Minibinder designs against an SgcJ/EcaC family oxidoreductase

The target is an SgcJ/EcaC family oxidoreductase from a Gemmatimonadales bacterium.

Target sequence: MQGGPEVKEFFERMTNDTMLNEAAWNAMDGGAFAAPFAAEADFVNIRGEHFRGRAAIAAGHAALFRTIYAGSTNRYNVEAVRLLRPEVALVSVHSRLEVPQGPFAGQHGARFSLILTEEAGRWEIAALHNTLEAVPGPPG

Starting binder: SKEEIKKRIKELKVFLKATGDERFEVKRNNDTNDPATQARLRALVRLGFKTAYEIIQLQEELDS

Structure prediction before any mutation:
């Protein structure tokens, strides 16, 4: 982790507290999941689908929570941080998604990059690009 | 010098921890919907990011 464990902890707290809300995913709440995104944010999911804007991100995730991700849980781990400017961060995250049933049932690993930007004291996710791991890791 | 850089990094890490602790205390002790509280929380977040940025830059210089 760039900058050592103290910097990693800061970004983990920020990510879990304000940016990527595990609780919103685990509550199946698309609006809460999308809240930390900029109004015109770009979100690219693991299938390569592009959602533009907070509203589209919220609606897209609400639909997934009712269908293929119903009952799923997600857990995030910050792997890397690059502060490109004091107000711009590139954050790399690993996610572990557990899906209980359906065509995507099982454990899935994914990695995504976040572009965080600060404007007027608020940090938002300007862009997220998610990539499914081609070879899932071994069972725990 | 490398020793001066190491000392500065150590000081900044203490400060970063303190900044995070202050943010926690502000959230715990205040109405987070209050505009003055929101402004204070934003300032602490900005300070944390600035501090983290400086730690990263100094660590890169130390490792060069």
């Amino acid at each position: 982790m760039q900058g050592g464990p103290e910097v990693k902890e800061f970004f983990e707290r920020m990510t879990n507290d304000t940016m990527l809300n595990e609780a919103a995913w685990n509550a199946m709440d698309g609006g809460a999941f999308a809240a930390p995104f900029a109004a015109e944010a770009d979100f690219v999911n693991i299938r390569g689908e592009h959602f533009r804007g907070r509203a589209a991100i919220a609606a897209g995730h609400a639909a997934l929570f009712r269908t293929i991700y119903a009952g799923s849980t997600n857990r995030y781990n910050v792997e890397a941080v690059r502060l490109l400017r004091p107000e711009v961060a590139l954050v790399s995250v690993h996610s572990r998604l557990e899906v209980p049933q359906g065509p995507f049932a099982g454990q899935h690993g994914a990695r995504f990059s976040l572009i965080l930007t600060e404007e007027a004291g608020r940090w938002e996710i300007a862009a997220l690009h998610n990539t499914l791991e081609a070879v899932p890791g071994p069972p725990g | 010098s490398k020793e001066e850089i190491k000392k500065r990094i150590k000081e900044l890490k203490v400060f970063l921890k303190a900044t995070g602790d202050e943010r926690f205390e502000v959230k715990r002790n205040n109405d987070t919907n209050d505009p003055a509280t929101q402004a204070r929380l934003r300032a602490l977040v900005r300070l944390g990011f600035k501090t983290a940025y400086e730690i990263i830059q100094l660590q890169e210089e130390l490792d060069s």

All structures and binding effects described here are computed, and none has been measured.

The first design, Y53W in the binder's second helix, is predicted to bind better than the start. Y53 rests on the target's strand residue L83 and loop residue P86. Tryptophan keeps both and also reaches R85, so its broader ring probably covers this surface more fully. Binder E60 loses a hydrogen bond to target Q2, but the design becomes the running best.

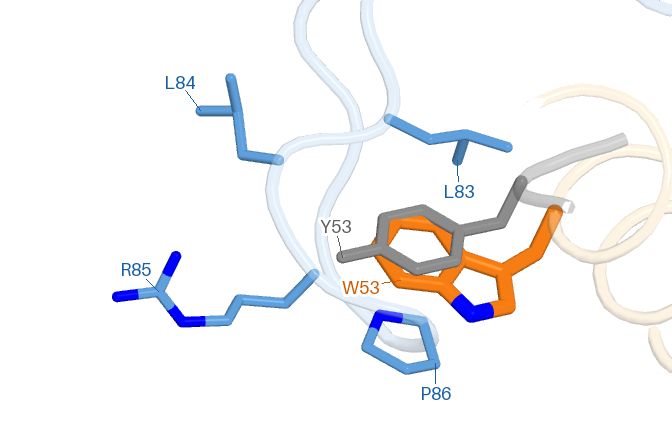
Y53W beside target L83, L84, R85 and P86, with the old side chain gray, the new one orange and the target's residues blue. Only one of the repeated predictions is pictured each time, with dashes for its possible hydrogen bonds; the description keeps to bonds found in a majority of the models.

With I55F, also in the second helix, predicted binding stays about the same. The ring lies against target G3 and V7 just as isoleucine does, and nearby contacts are gained as well as lost. The extra bulk seems to add little, and I55 stays.

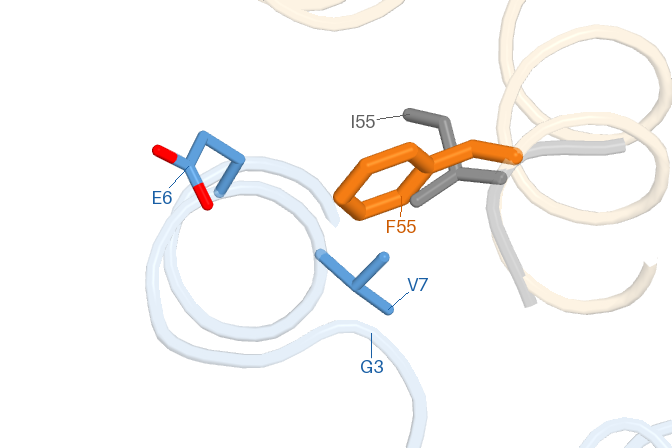
I55F with target G3, E6 and V7.

F49V and W53E together are predicted to bind worse than the running best. Binder F49 sits among target F10, F11, M14, L83, L116 and W123, a hydrophobic patch where helix meets strands. Valine reaches only F11 and W123, while E53 keeps L83 but lets go of R85 and P86. Both mutations give up nonpolar packing, so either could account for the loss.

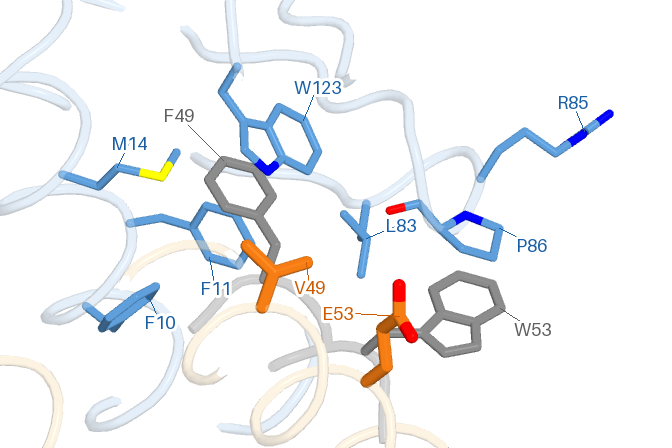
F49V and W53E with target F10, F11, M14, L83, R85, P86 and W123.

Pairing L16W with I56L gives a design predicted to bind far worse. In the running best, L16 of the first helix meets target V7 and F10, and I56 of the second meets Q2 and L83. The mutant cannot be placed reliably on the target, so there are no new contacts to interpret. Tryptophan may be too large here, but the two effects cannot be separated.

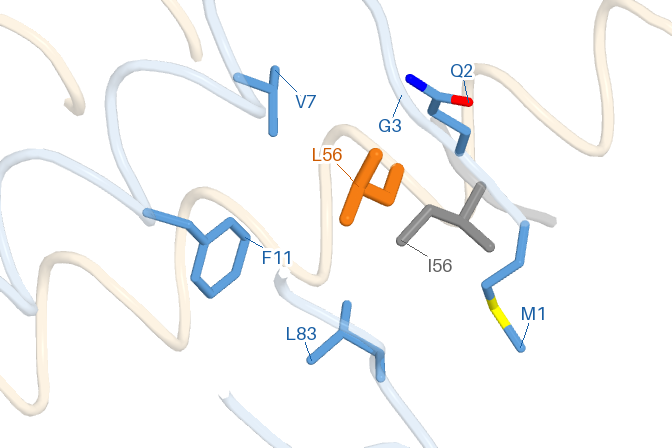
I56L with target M1, Q2, G3, V7, F11 and L83.

R42E, in the second helix, is predicted to bind better. The binder's arginine lies against the target's R122, bringing positive charges together. Glutamate keeps that contact and adds a salt bridge, plausibly turning repulsion into attraction. The running best now carries Y53W and R42E.

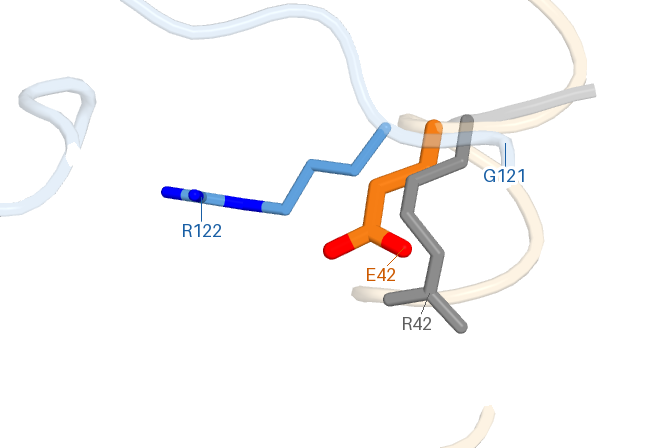
R42E with target G121 and R122.

One turn along the helix, V45M leaves predicted binding essentially unchanged. Valine touches target W123, and methionine extends to M14, T18 and M19 as well. The added contacts bring no clear benefit, perhaps because holding a flexible side chain in place has its own cost. V45 is retained.

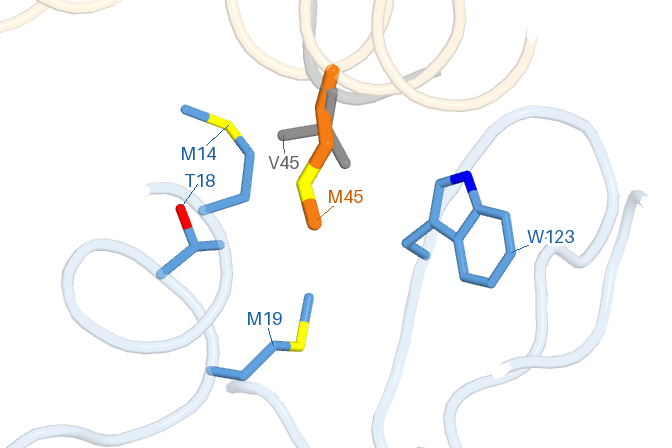
V45M with target M14, T18, M19 and W123.

The design combining R23Y with the reversion W53Y is predicted to bind worse. In the first helix, R23 forms a salt bridge with target D17 and hydrogen bonds with T18 and the backbone of R13. Tyrosine instead lies along M14, D17 and T18, with a hydrogen bond to D17. Y53 touches the same target residues as W53, though with a smaller ring. The first design makes the reversion a likely contributor, but R23Y may also play a part.

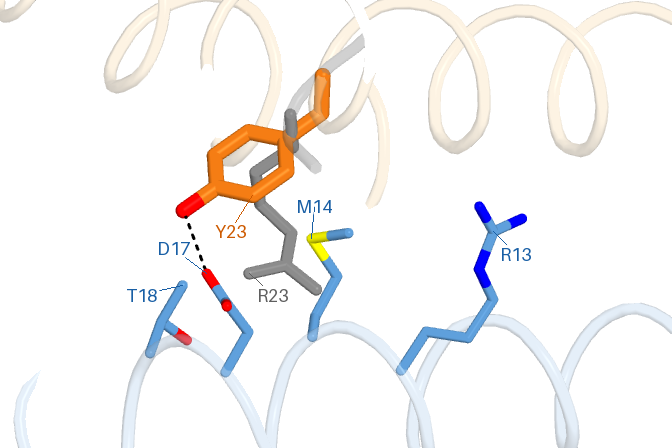
R23Y with target R13, M14, D17 and T18.

W53F on its own is predicted to bind far worse. The phenylalanine keeps target L83 but leaves R85 and P86 for F11, A89 and W123, and binder V45 loses W123. Unlike tryptophan and tyrosine, it has no polar group, which may draw it toward the hydrophobic patch and unsettle the helix's fit.

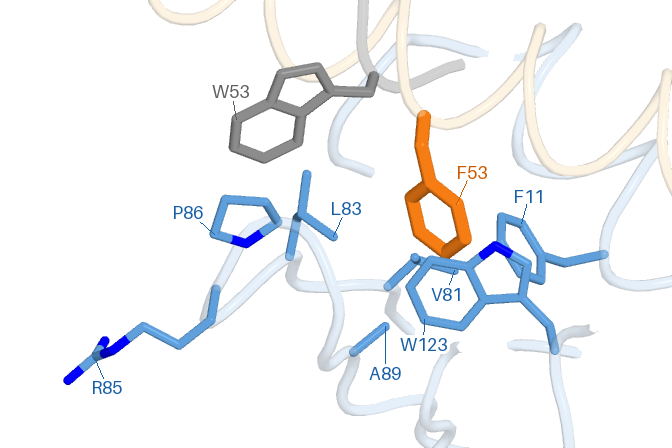
W53F with target F11, V81, L83, R85, P86, A89 and W123.

The prediction for F49Y with I56N is also far worse binding. Y49 holds target F11 and W123 but loses F10, M14, L83 and L116. N56 trades Q2 and L83 for M1 and a hydrogen bond to the backbone of G3. Each mutation puts a polar group where a nonpolar side chain was packed, a plausible cost that cannot be assigned to one of them.

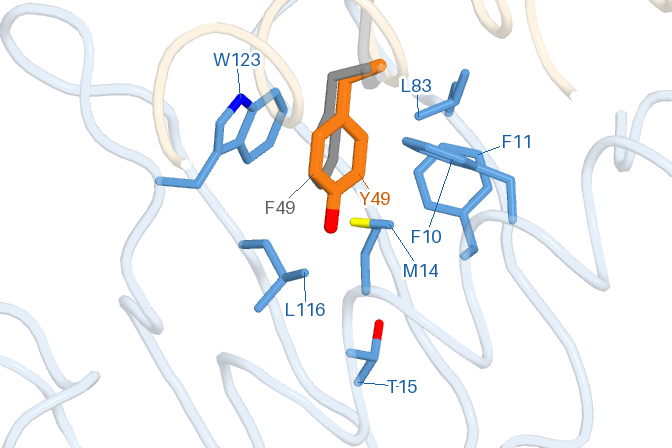
F49Y with target F10, F11, M14, T15, L83, L116 and W123.

A design with L16F alone is predicted to bind far worse. Phenylalanine keeps leucine's contacts with target V7 and F10 and adds E6, while binder I55 loses V7. These changes do not explain so large a drop, though together with the L16W design they suggest that a rigid ring fits poorly against this part of the target helix.

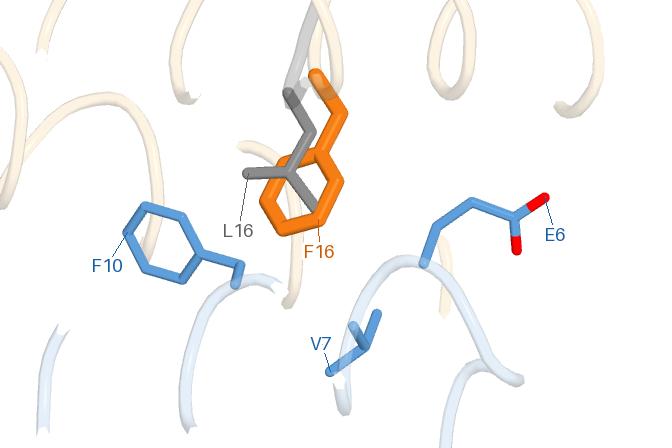
L16F with target E6, V7 and F10.

R46H with F49M is predicted to bind about as well as the running best. Binder R46 rests on target E118 and G121 and hydrogen bonds to the G121 backbone, whereas histidine only grazes this area. M49 keeps F10, F11 and W123 but loses M14, L83 and L116, and binder V45 picks up M14. Methionine's long nonpolar chain may partly stand in for the ring. Neither mutation is carried forward.

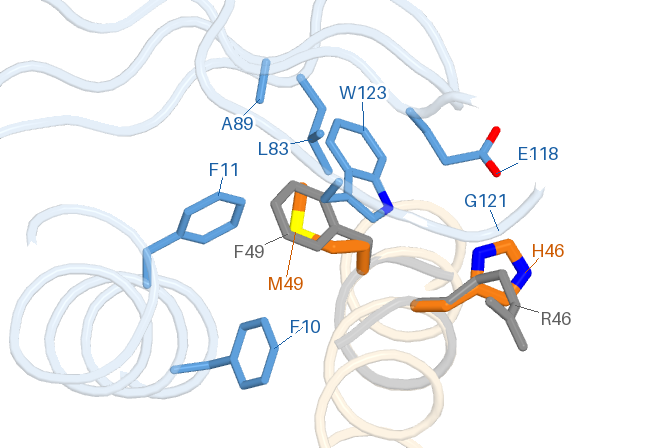
R46H and F49M with target F10, F11, L83, A89, E118, G121 and W123.

G20R, in the first helix, is predicted to bind far worse. The glycine makes only glancing contact with target F10 and R13. Arginine forms a salt bridge with target E9, but the one between binder D21 and target R13 disappears. A long, positive side chain this close to R13 probably disturbs more than it adds.

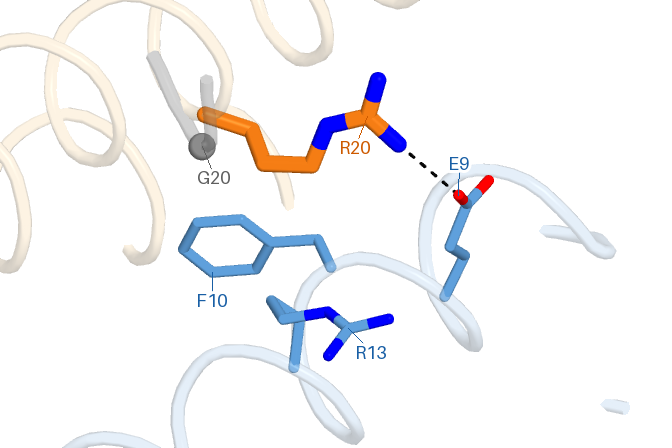
G20R with target E9, F10 and R13.

For K50T with W53L, the model predicts far worse binding. Binder K50 has no lasting contact with the target, while W53 covers L83, R85 and P86. No trustworthy complex emerges for the mutant. Losing the large ring would fit the other results at position 53, although threonine, a poorer helix former than lysine, could contribute.

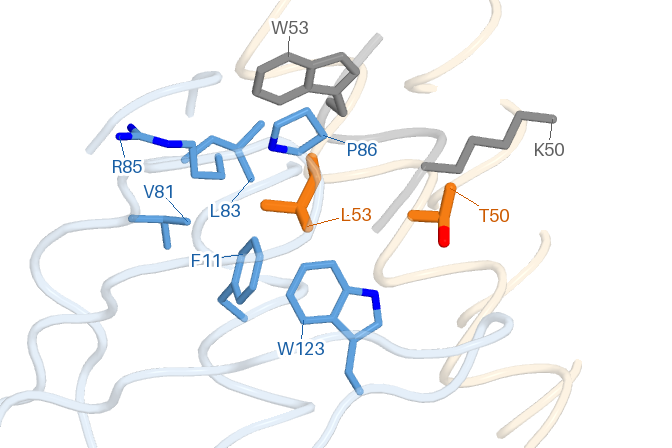
K50T and W53L with target F11, V81, L83, R85, P86 and W123.

The second-helix mutation G48M is predicted to bind far worse. Glycine just brushes target F10. Methionine presses against it, while binder E42 loses target R122 and V45 loses W123. The glycine may leave room for F10, so that filling the space displaces the binder's helix.

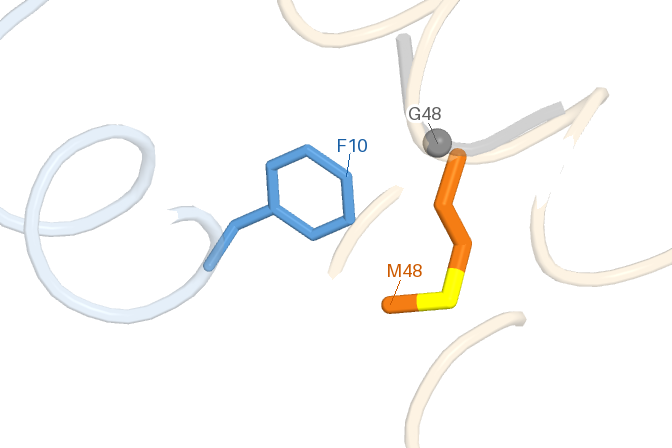
G48M with target F10.

With E42K, the binder is predicted to bind far worse. Lysine gives up the salt bridge and packing with target R122 and rests on G121, and binder R46 loses its hydrogen bond to the G121 backbone. Glutamate outperforms both arginine and lysine here, which supports a preference for negative charge.

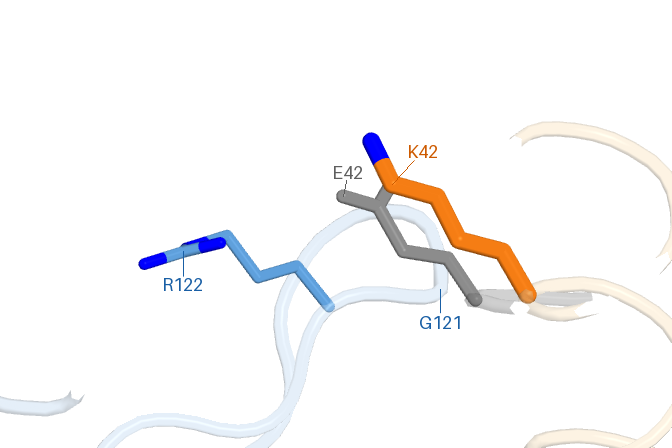
E42K with target G121 and R122.

K17M with R23Y, both in the first helix, is predicted to bind better and becomes the running best. Binder K17 sits near the like charge of target R13, whereas the neutral methionine packs against E6. Y23 again replaces arginine's salt bridge with a hydrogen bond to target D17 and lies along M14 and T18. Binder F24 gains contact with R13 and D17, and K27 forms a salt bridge with D17.

Neither mutation is tested alone, so the credit is shared. Relief of repulsion is plausible, but the K17–R13 pairing also disappears in several designs predicted to bind far worse.

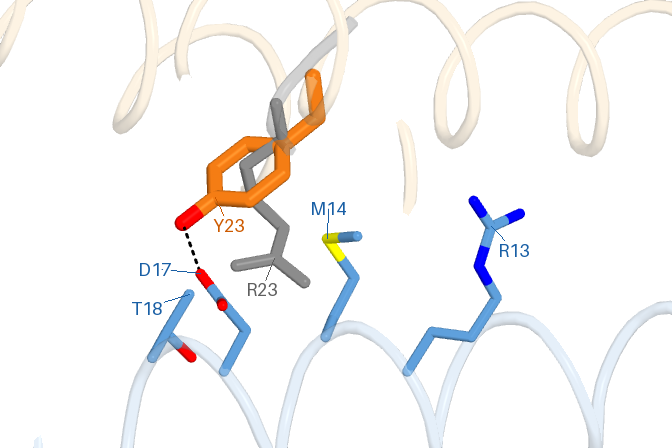
R23Y with target R13, M14, D17 and T18.

This design is the best overall. It carries K17M, R23Y, R42E and Y53W, has a confidently modelled interface, and is predicted to bind far better than the start.

Final binder: SKEEIKKRIKELKVFLMATGDEYFEVKRNNDTNDPATQARLEALVRLGFKTAWEIIQLQEELDS

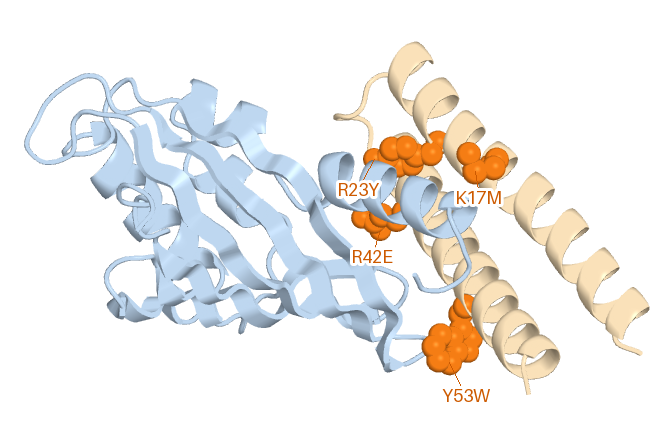
The final complex, with the target pale blue, the binder pale orange and the side chains that differ from the start as orange spheres.

The predictions favor a hydrophobic center on the binder's second helix. Tryptophan is the preferred residue at position 53, spread over target L83 through P86. F49 fills the patch around target F10, F11, M14 and W123, and methionine is tolerated there, at least alongside R46H. Binder L16, V45, I55 and I56 supply the surrounding nonpolar packing, with no predicted gain from enlarging 45 or 55.

Around that center, the predictions favor a negative charge at binder position 42, facing target R122, and the combination of M17 and Y23 along the target helix. Binder K13, D21 and K27 pair with target E6, R13 and D17, respectively, though they are never mutated. The models disfavor rings at position 16, long side chains in place of G20 or G48, positive charge at 42 and smaller residues at 53. Polar residues at 49 and 56 also fare badly when introduced together.